# A nanobody interface on a Paenibacillus ParA family protein

## The target surface

The nanobody covers a largely helical face of a ParA family protein from Paenibacillus, where exposed hydrophobic side chains lie among polar and charged ones. Nothing here is measured: the structures are predictions, and the effect of each substitution is inferred from how favorably a computational model rates the interface.

Target sequence: MSKTTVITIANQKGGTGKTITAYNLAYALSNEGKKVLLVDFDPQGNLSMCFGIEQPDQLAFSMFNVMNAIMSYEPLPPTEEYIHSHGNIDLIPSNIELSVSEINLRDEMGGEKTLASLLEPMKPNYDYIIIDTNPSLGLLTINALAASDSVLIPVKSAAMVCDRINPTAQNHCKSQKTHQSTYQH

Starting nanobody: EVQLLESGGGLVQPGGSLRLSCAASGRTDSTNAMGWFRQAPGKGREFVATIKWSSGSTYYGDSVKGRFTISRDNSKNTAYLQMNSLRAEDTAVYYCAAMTRVTRPDGRTFFKIYWGQGTQVTVSS

Computed backbone of the complex, before any changes:
Amino acid sequence: MSKTTVITIANQKGGTGKTITAYNLAYALSNEGKKVLLVDFDPQGNLSMCFGIEQPDQLAFSMFNVMNAIMSYEPLPPTEEYIHSHGNIDLIPSNIELSVSEINLRDEMGGEKTLASLLEPMKPNYDYIIIDTNPSLGLLTINALAASDSVLIPVKSAAMVCDRINPTAQNHCKSQKTHQSTYQH
Amino acid sequence: EVQLLESGGGLVQPGGSLRLSCAASGRTDSTNAMGWFRQAPGKGREFVATIKWSSGSTYYGDSVKGRFTISRDNSKNTAYLQMNSLRAEDTAVYYCAAMTRVTRPDGRTFFKIYWGQGTQVTVSS
């Protein structure tokens, strides 16, 4: 019985707290002894750069390659080629090439579930999977949501609150969403 | 291997139009999609548009929807980007990209993206 919790970190347009929230949450969970998989699902690769990947666009294997392998019914690369480890935190890095996956997702029946299909066999190895996505890319965002149990939306005016996530709490949006993006947890 | 040659960049006034071309050569029979990306000074590379080679399906970045149109000519292995209603923020180096199927020496097949060298577009009065 899997206990893996999958969380997407999403921003409203133009926000800057998404990647730092994913980074801080991963370290907080790792400090509690949890195994964490970070999924950089933003073509800009900012989370990857936070983990020391200085030129993500030069990676031989990244999120682009594993997504396209699933969609093309090809074998995945060996995990050591695309998973980068930092203690209890593992990372699947991203780069601008991921933007091209959008066109393939449009033509594929069930393409909205591609990320979920990738992550499902990985779940037994992790307590948490955290997906850092850019909502400006339609089907990539849908993939992140379809793979997730909950969504965390950082609130800049309450940055201190965004850094204090209870790892066992389910997301709780200020009920009833009155058109305002709020911290959900 | 695929080689990409962009053309059609230049200086244009706000509100003007340009048409970019990207000719693919080399081993082009496995091309899955072609597209355009751009990079403004001091910024990361931004997605602009793609077209799937077999179906002609298109997808556009939010900042260019309604102003830019991508098209293709399969017989010339060429993609085009028609850029209308240009703005100062469209100033960038525009890169062509092609996604192709590649077979490694060990027999595995994967998709790879080839990049052009870029063509400068400057929108300025």

Both chains are numbered sequentially, without an antibody numbering scheme. Initially, the binder's framework rests on target Ile96 and Ser99, its CDR2 loop meets Glu102, Ile103, Arg106 and Asp107, and its CDR3 loop covers Phe64, Asn68, Glu74, Glu97 and Val100. Each variant is built on and compared with the template, meaning the best design so far.

## The CDR loops around target Val100 and Ile103

The first variant, M99E, replaces a CDR3 methionine that lies against target Phe64 and Val100. Predicted binding is essentially unchanged, and the template stays. The glutamate gives up that packing but hydrogen-bonds to target Asn104, so loss and gain may roughly cancel.

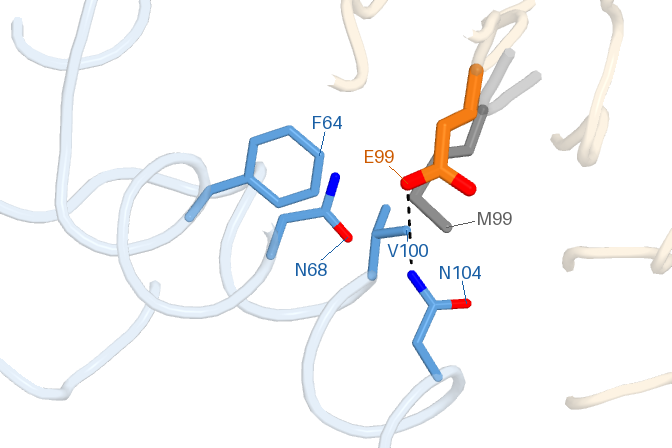
M99E near target Phe64, Asn68, Val100 and Asn104, with the old side chain gray, the new one orange and target residues blue. Only one of the repeated predictions is pictured each time, with dashes for its possible hydrogen bonds; the text follows the consensus of the predictions, so the two can differ.

Also in CDR3, I113P exchanges an isoleucine that touches target Phe64, Glu97 and Val100. This is predicted to diminish binding and is dropped. The variant cannot be placed reliably on the target, but proline's short ring and constrained backbone could disturb both packing and loop shape.

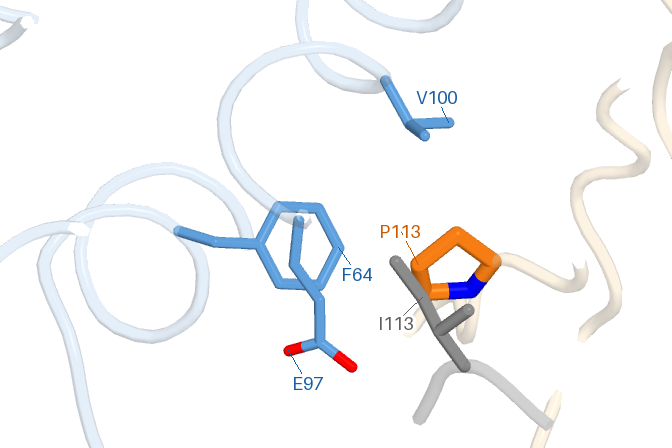
I113P with target Phe64, Glu97 and Val100.

Binder Lys52, in CDR2, rests on target Ile103 and forms a salt bridge with Asp107. K52R is predicted to diminish binding, so lysine stays. No dependable complex emerges; since the charge is conserved, arginine's bulkier, flat tip may be the difficulty.

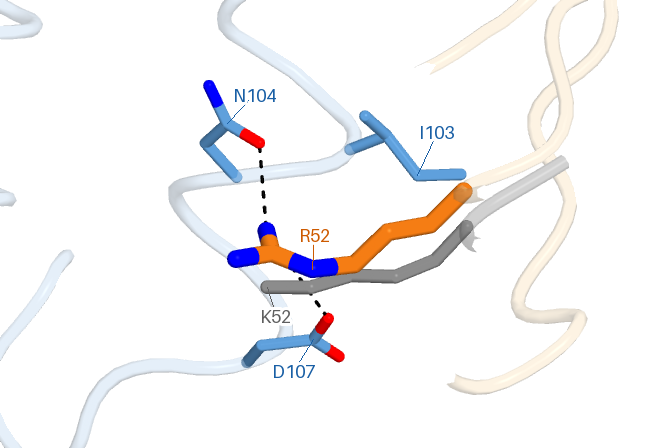
K52R with target Ile103, Asn104 and Asp107.

A33V enlarges a CDR1 alanine that has no consistent contact with the target. The variant is predicted to boost binding greatly and becomes the template. Valine reaches target Val100 and Ile103, while binder Asn32 and Lys52 gain hydrogen bonds to target Asn104. The added methyl groups probably fill a hydrophobic gap and steady the neighboring polar contacts.

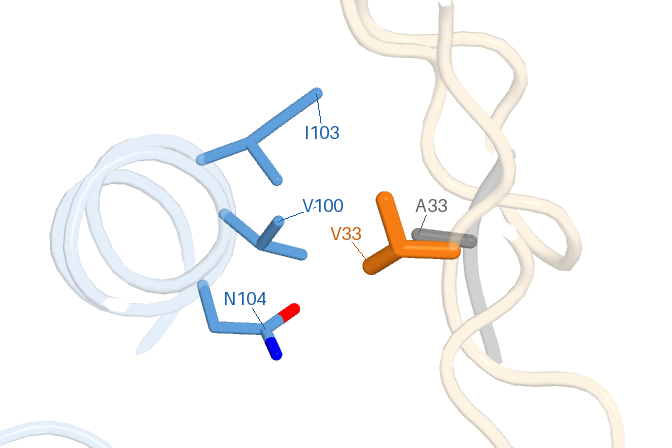
A33V with target Val100, Ile103 and Asn104.

## CDR3 against target Phe64 and Asn68

I113S puts a small polar residue where isoleucine meets target Phe64, Glu97 and Val100. It is predicted to diminish binding sharply and is discarded. Serine hydrogen-bonds to Glu97 but leaves Phe64 and Val100, and binder Thr109 loses its hydrogen bond to target Glu74. The new bond seems a poor substitute for hydrophobic burial.

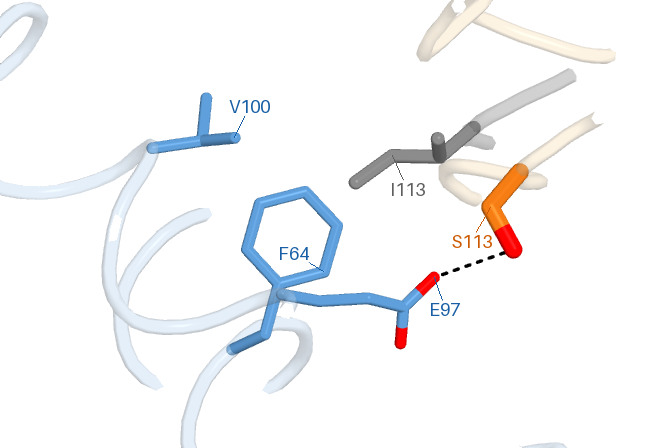
I113S with target Phe64, Glu97 and Val100.

I113F offers the same target residues an aromatic ring in place of isoleucine. Here too the substitution is predicted to diminish binding, and it is not kept. Phenylalanine retains isoleucine's partners, so the contacts alone give no explanation; its shape may simply fit less well.

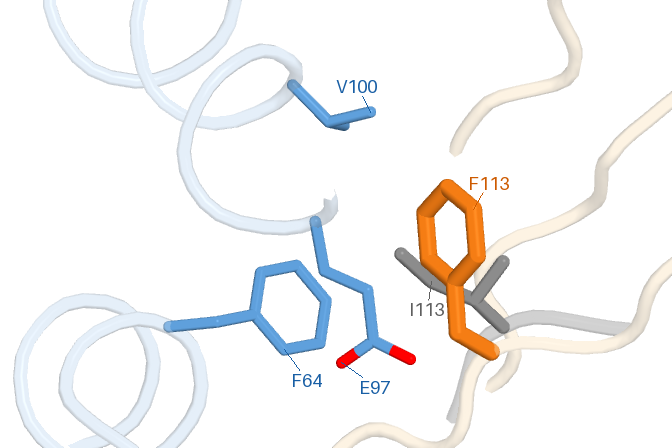
I113F with target Phe64, Glu97 and Val100.

In the current template, binder Phe111 leans on target Asn68. Replacing it through F111S is predicted to diminish binding, and the ring is retained. Serine touches target Phe64 and Asn68, and binder Arg101 gains a salt bridge with target Glu74, but binder Asn32 loses its bond to target Asn104. The ring may provide bulk that helps seat the loops.

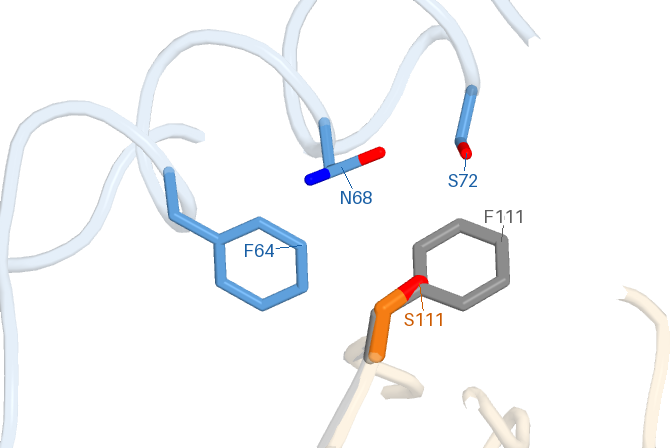
F111S with target Phe64, Asn68 and Ser72.

M99A trims the methionine lying on target Phe64 and Val100 to a methyl side chain. Because this is predicted to diminish binding severely, the template stands. The binding mode is uncertain, though alanine is presumably too short either to pack as methionine does or to reach Asn104 as glutamate does.

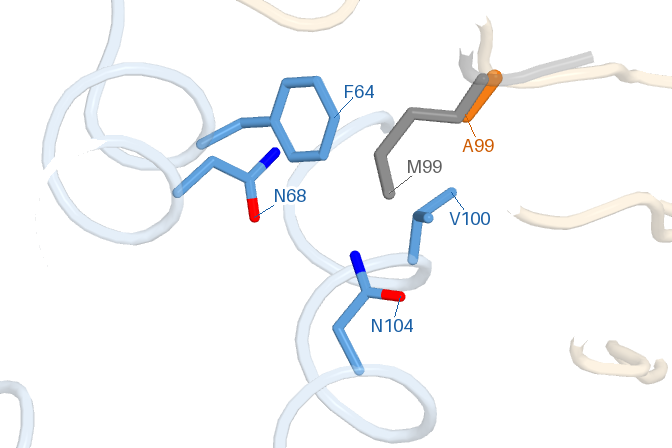
M99A with target Phe64, Asn68, Val100 and Asn104.

## The rim and center of the interface

The next variant combines Y59N and T109G. In CDR2, Tyr59 covers target Glu102, Ile103 and Arg106; in CDR3, Thr109 hydrogen-bonds to target Glu74. Together the substitutions are predicted to boost binding, and both enter the template. Asn59 keeps only Ile103, and Gly109 merely grazes Glu74. Hydrogen bonds appear from binder Ser57 to target Asp107 and, through the backbone, from binder Arg45 and Thr58 to target Gln44 and Arg106, respectively, although Lys52 loses its bridge to Asp107. Smaller side chains may let the binder settle differently, but neither substitution can be credited alone.

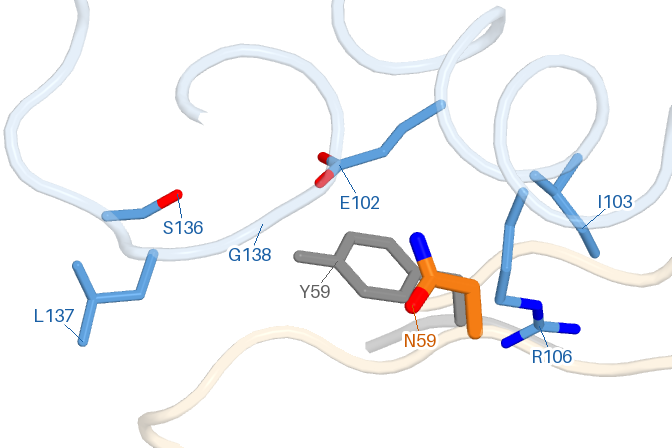
Y59N with target Glu102, Ile103, Arg106 and Ser136.

F111T and I113H together replace the CDR3 residues touching target Phe64 and Asn68 (Phe111) and Phe64, Glu97 and Val100 (Ile113). The pair is predicted to diminish binding greatly and is set aside. No trustworthy arrangement is found. Making both positions more polar plausibly undermines the hydrophobic contact, but their shares cannot be separated.

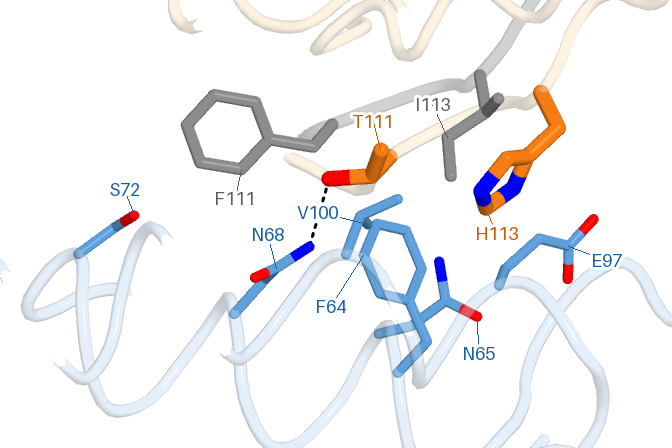
F111T and I113H with target Phe64, Asn68, Glu97 and Val100.

V33A restores alanine where valine sits against target Val100 and Ile103. The reversion is predicted to diminish binding markedly, so valine remains. Alanine again makes no lasting contact, and binder Phe37, Arg45 and Asn59 lose their contacts with target Ser99, Gln44 and Ile103, respectively. Although the Lys52 salt bridge returns, the wider losses suggest that valine helps position the whole binder.

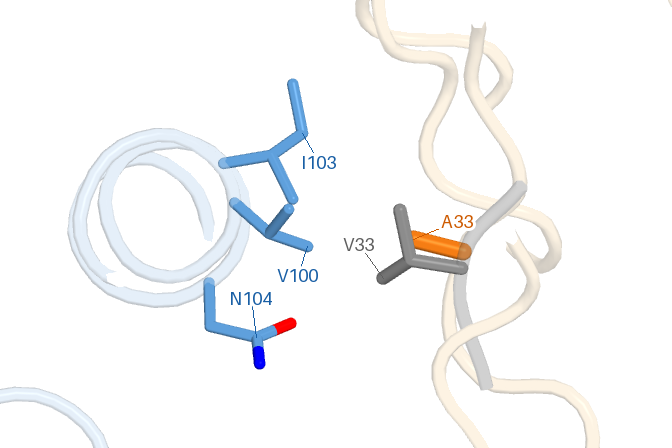
V33A with target Val100, Ile103 and Asn104.

M99E is now tested alongside binder Val33, Asn59 and Gly109, again replacing the methionine on target Phe64 and Val100. In this setting it is predicted to boost binding and joins the template. Glutamate now preserves that packing while hydrogen-bonding to target Asn104. Doing both apparently outweighs losses elsewhere, including the bond from binder Ser57 to target Asp107. A substitution's value can thus depend on the surrounding sequence.

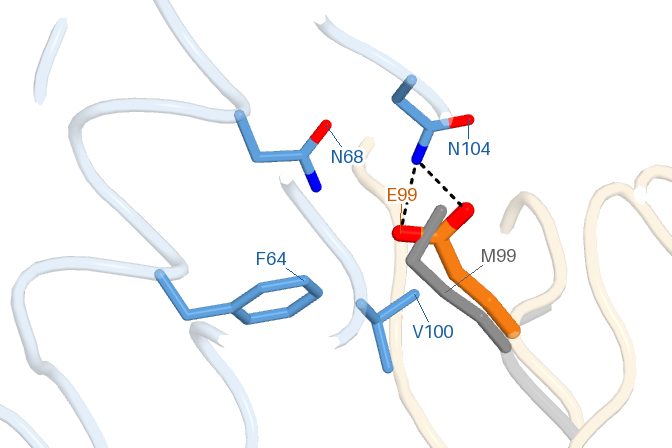
M99E with target Phe64, Asn68, Val100 and Asn104.

N59Y returns tyrosine to the CDR2 position where asparagine touches target Ile103. Binding is predicted to hold steady, and the template keeps asparagine. Tyrosine adds contact with target Glu102, which appears to contribute little.

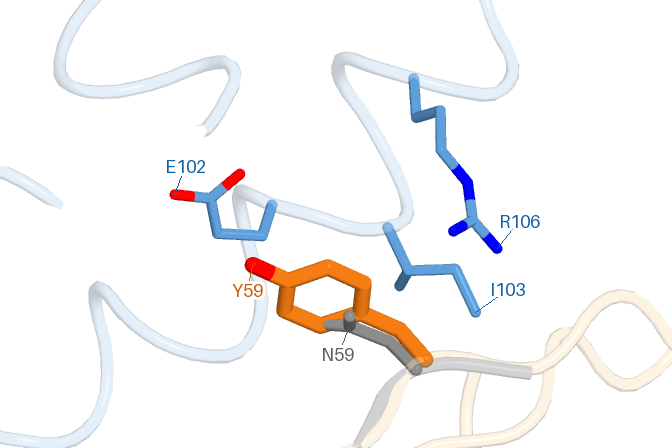
N59Y with target Glu102, Ile103 and Arg106.

## The CDR3 and CDR2 flanks

I113V removes a single carbon from the isoleucine contacting target Phe64, Glu97 and Val100. This is predicted to diminish binding, and isoleucine is kept. Valine still meets Phe64 and Glu97 but falls short of Val100. Together with the phenylalanine result, this suggests that the site selects for both length and shape.

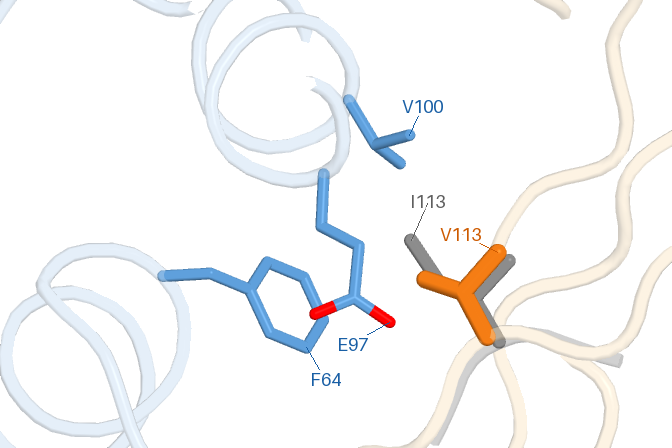
I113V with target Phe64, Glu97 and Val100.

K52S is paired with I113K. Binder Lys52 currently touches target Ile103, hydrogen-bonds to Asn104 and bridges to Asp107, while Ile113 occupies its site on target Phe64, Glu97 and Val100. The combination is predicted to diminish binding steeply and goes no further. Its placement is unresolved; removing a charge partner for Asp107 and bringing a charge onto a hydrophobic patch could each contribute.

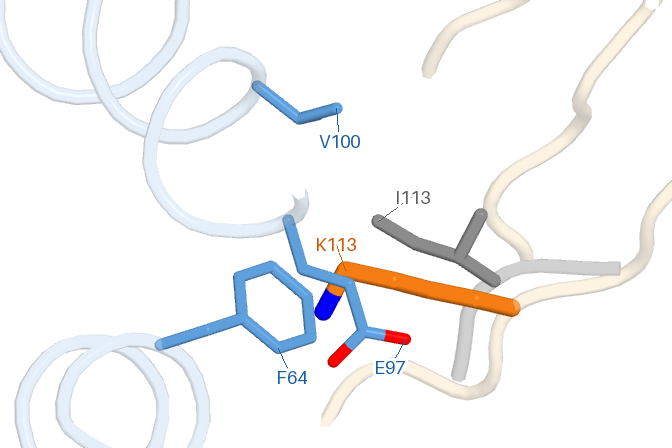
I113K with target Phe64, Glu97 and Val100, with the variant overlaid on the earlier design's pose.

F111T, now alone, replaces the ring resting on target Asn68. It is predicted to diminish binding strongly and is not adopted. Threonine touches target Phe64 and hydrogen-bonds to Asn68 and, through the backbone, Asn65. However, binder Val33 leaves target Val100 and Ile103, and binder Asn32 leaves target Asn104. As with serine, a small residue here seems to gain local contacts at the expense of CDR1.

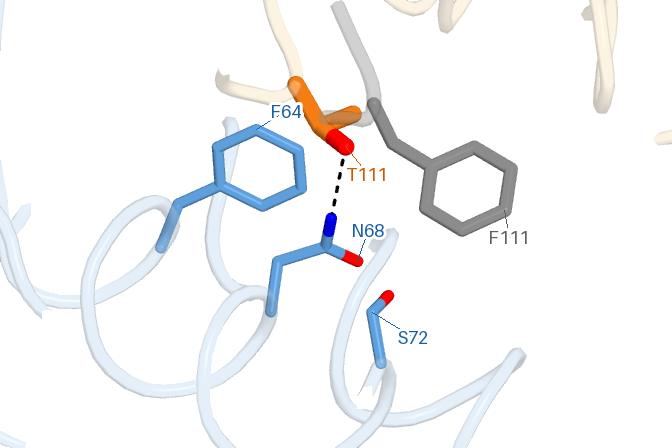
F111T with target Phe64, Asn68 and Ser72.

G109T reinstates threonine for a CDR3 glycine that only brushes target Glu74. Predicted binding scarcely moves, so glycine stays. Threonine is equally peripheral, and binder Arg101 loses its salt bridge with Glu74, suggesting that this edge matters little. With each reversion neutral in this template, the earlier gain from Y59N and T109G remains unassigned.

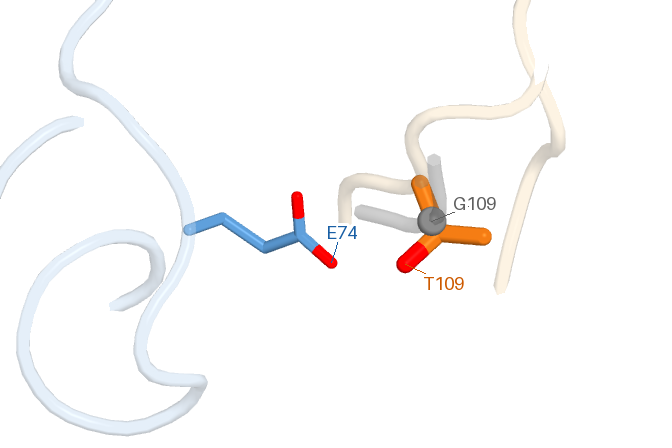
G109T with target Glu74.

S57R lengthens a CDR2 serine that makes only glancing contact with target Ile103, Arg106 and Asp107. The change is predicted to leave binding much the same and is not carried forward. Arginine lies against Arg106 and forms a salt bridge with Asp107, which may add little because binder Lys52 already pairs with that charge.

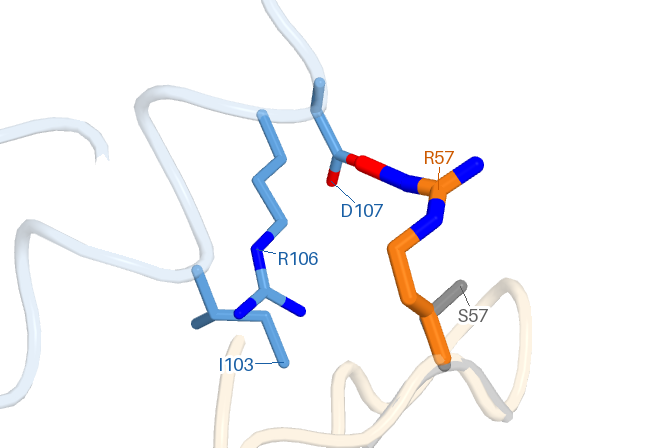
S57R with target Ile103, Arg106 and Asp107.

## What the target surface favors

The best design carries A33V, Y59N, M99E and T109G. Its interface is modelled with confidence, and it is predicted to bind far better than the starting nanobody.

Final nanobody: EVQLLESGGGLVQPGGSLRLSCAASGRTDSTNVMGWFRQAPGKGREFVATIKWSSGSTNYGDSVKGRFTISRDNSKNTAYLQMNSLRAEDTAVYYCAAETRVTRPDGRGFFKIYWGQGTQVTVSS

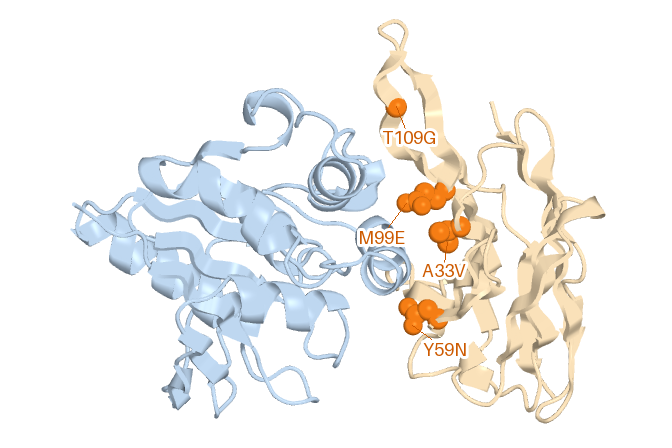
The final complex, with the target pale blue, the binder pale orange and side chains that differ from the start as orange spheres.

The predictions favor closely fitted hydrophobic coverage of target Phe64, Val100 and Ile103. On the binder, this means valine at 33 and isoleucine at 113, supported by phenylalanine at 111 against target Asn68. Position 99 needs reach, with glutamate preferred when it can both pack and hydrogen-bond to target Asn104. Lysine at 52 links target Ile103, Asn104 and Asp107. Framework Phe37, Phe47 and Trp115 cover the area around target Ile96 and Ser99, although their importance is untested.

Binder positions 57, 59 and 109 tolerate the alternatives tried, and extra rim contacts bring no evident benefit. The predictions argue against alanine at 33 or 99, arginine at 52, small polar residues at 111, and shorter, aromatic or polar replacements at 113. Above all, they disfavor gaining a hydrogen bond at the cost of the central hydrophobic packing.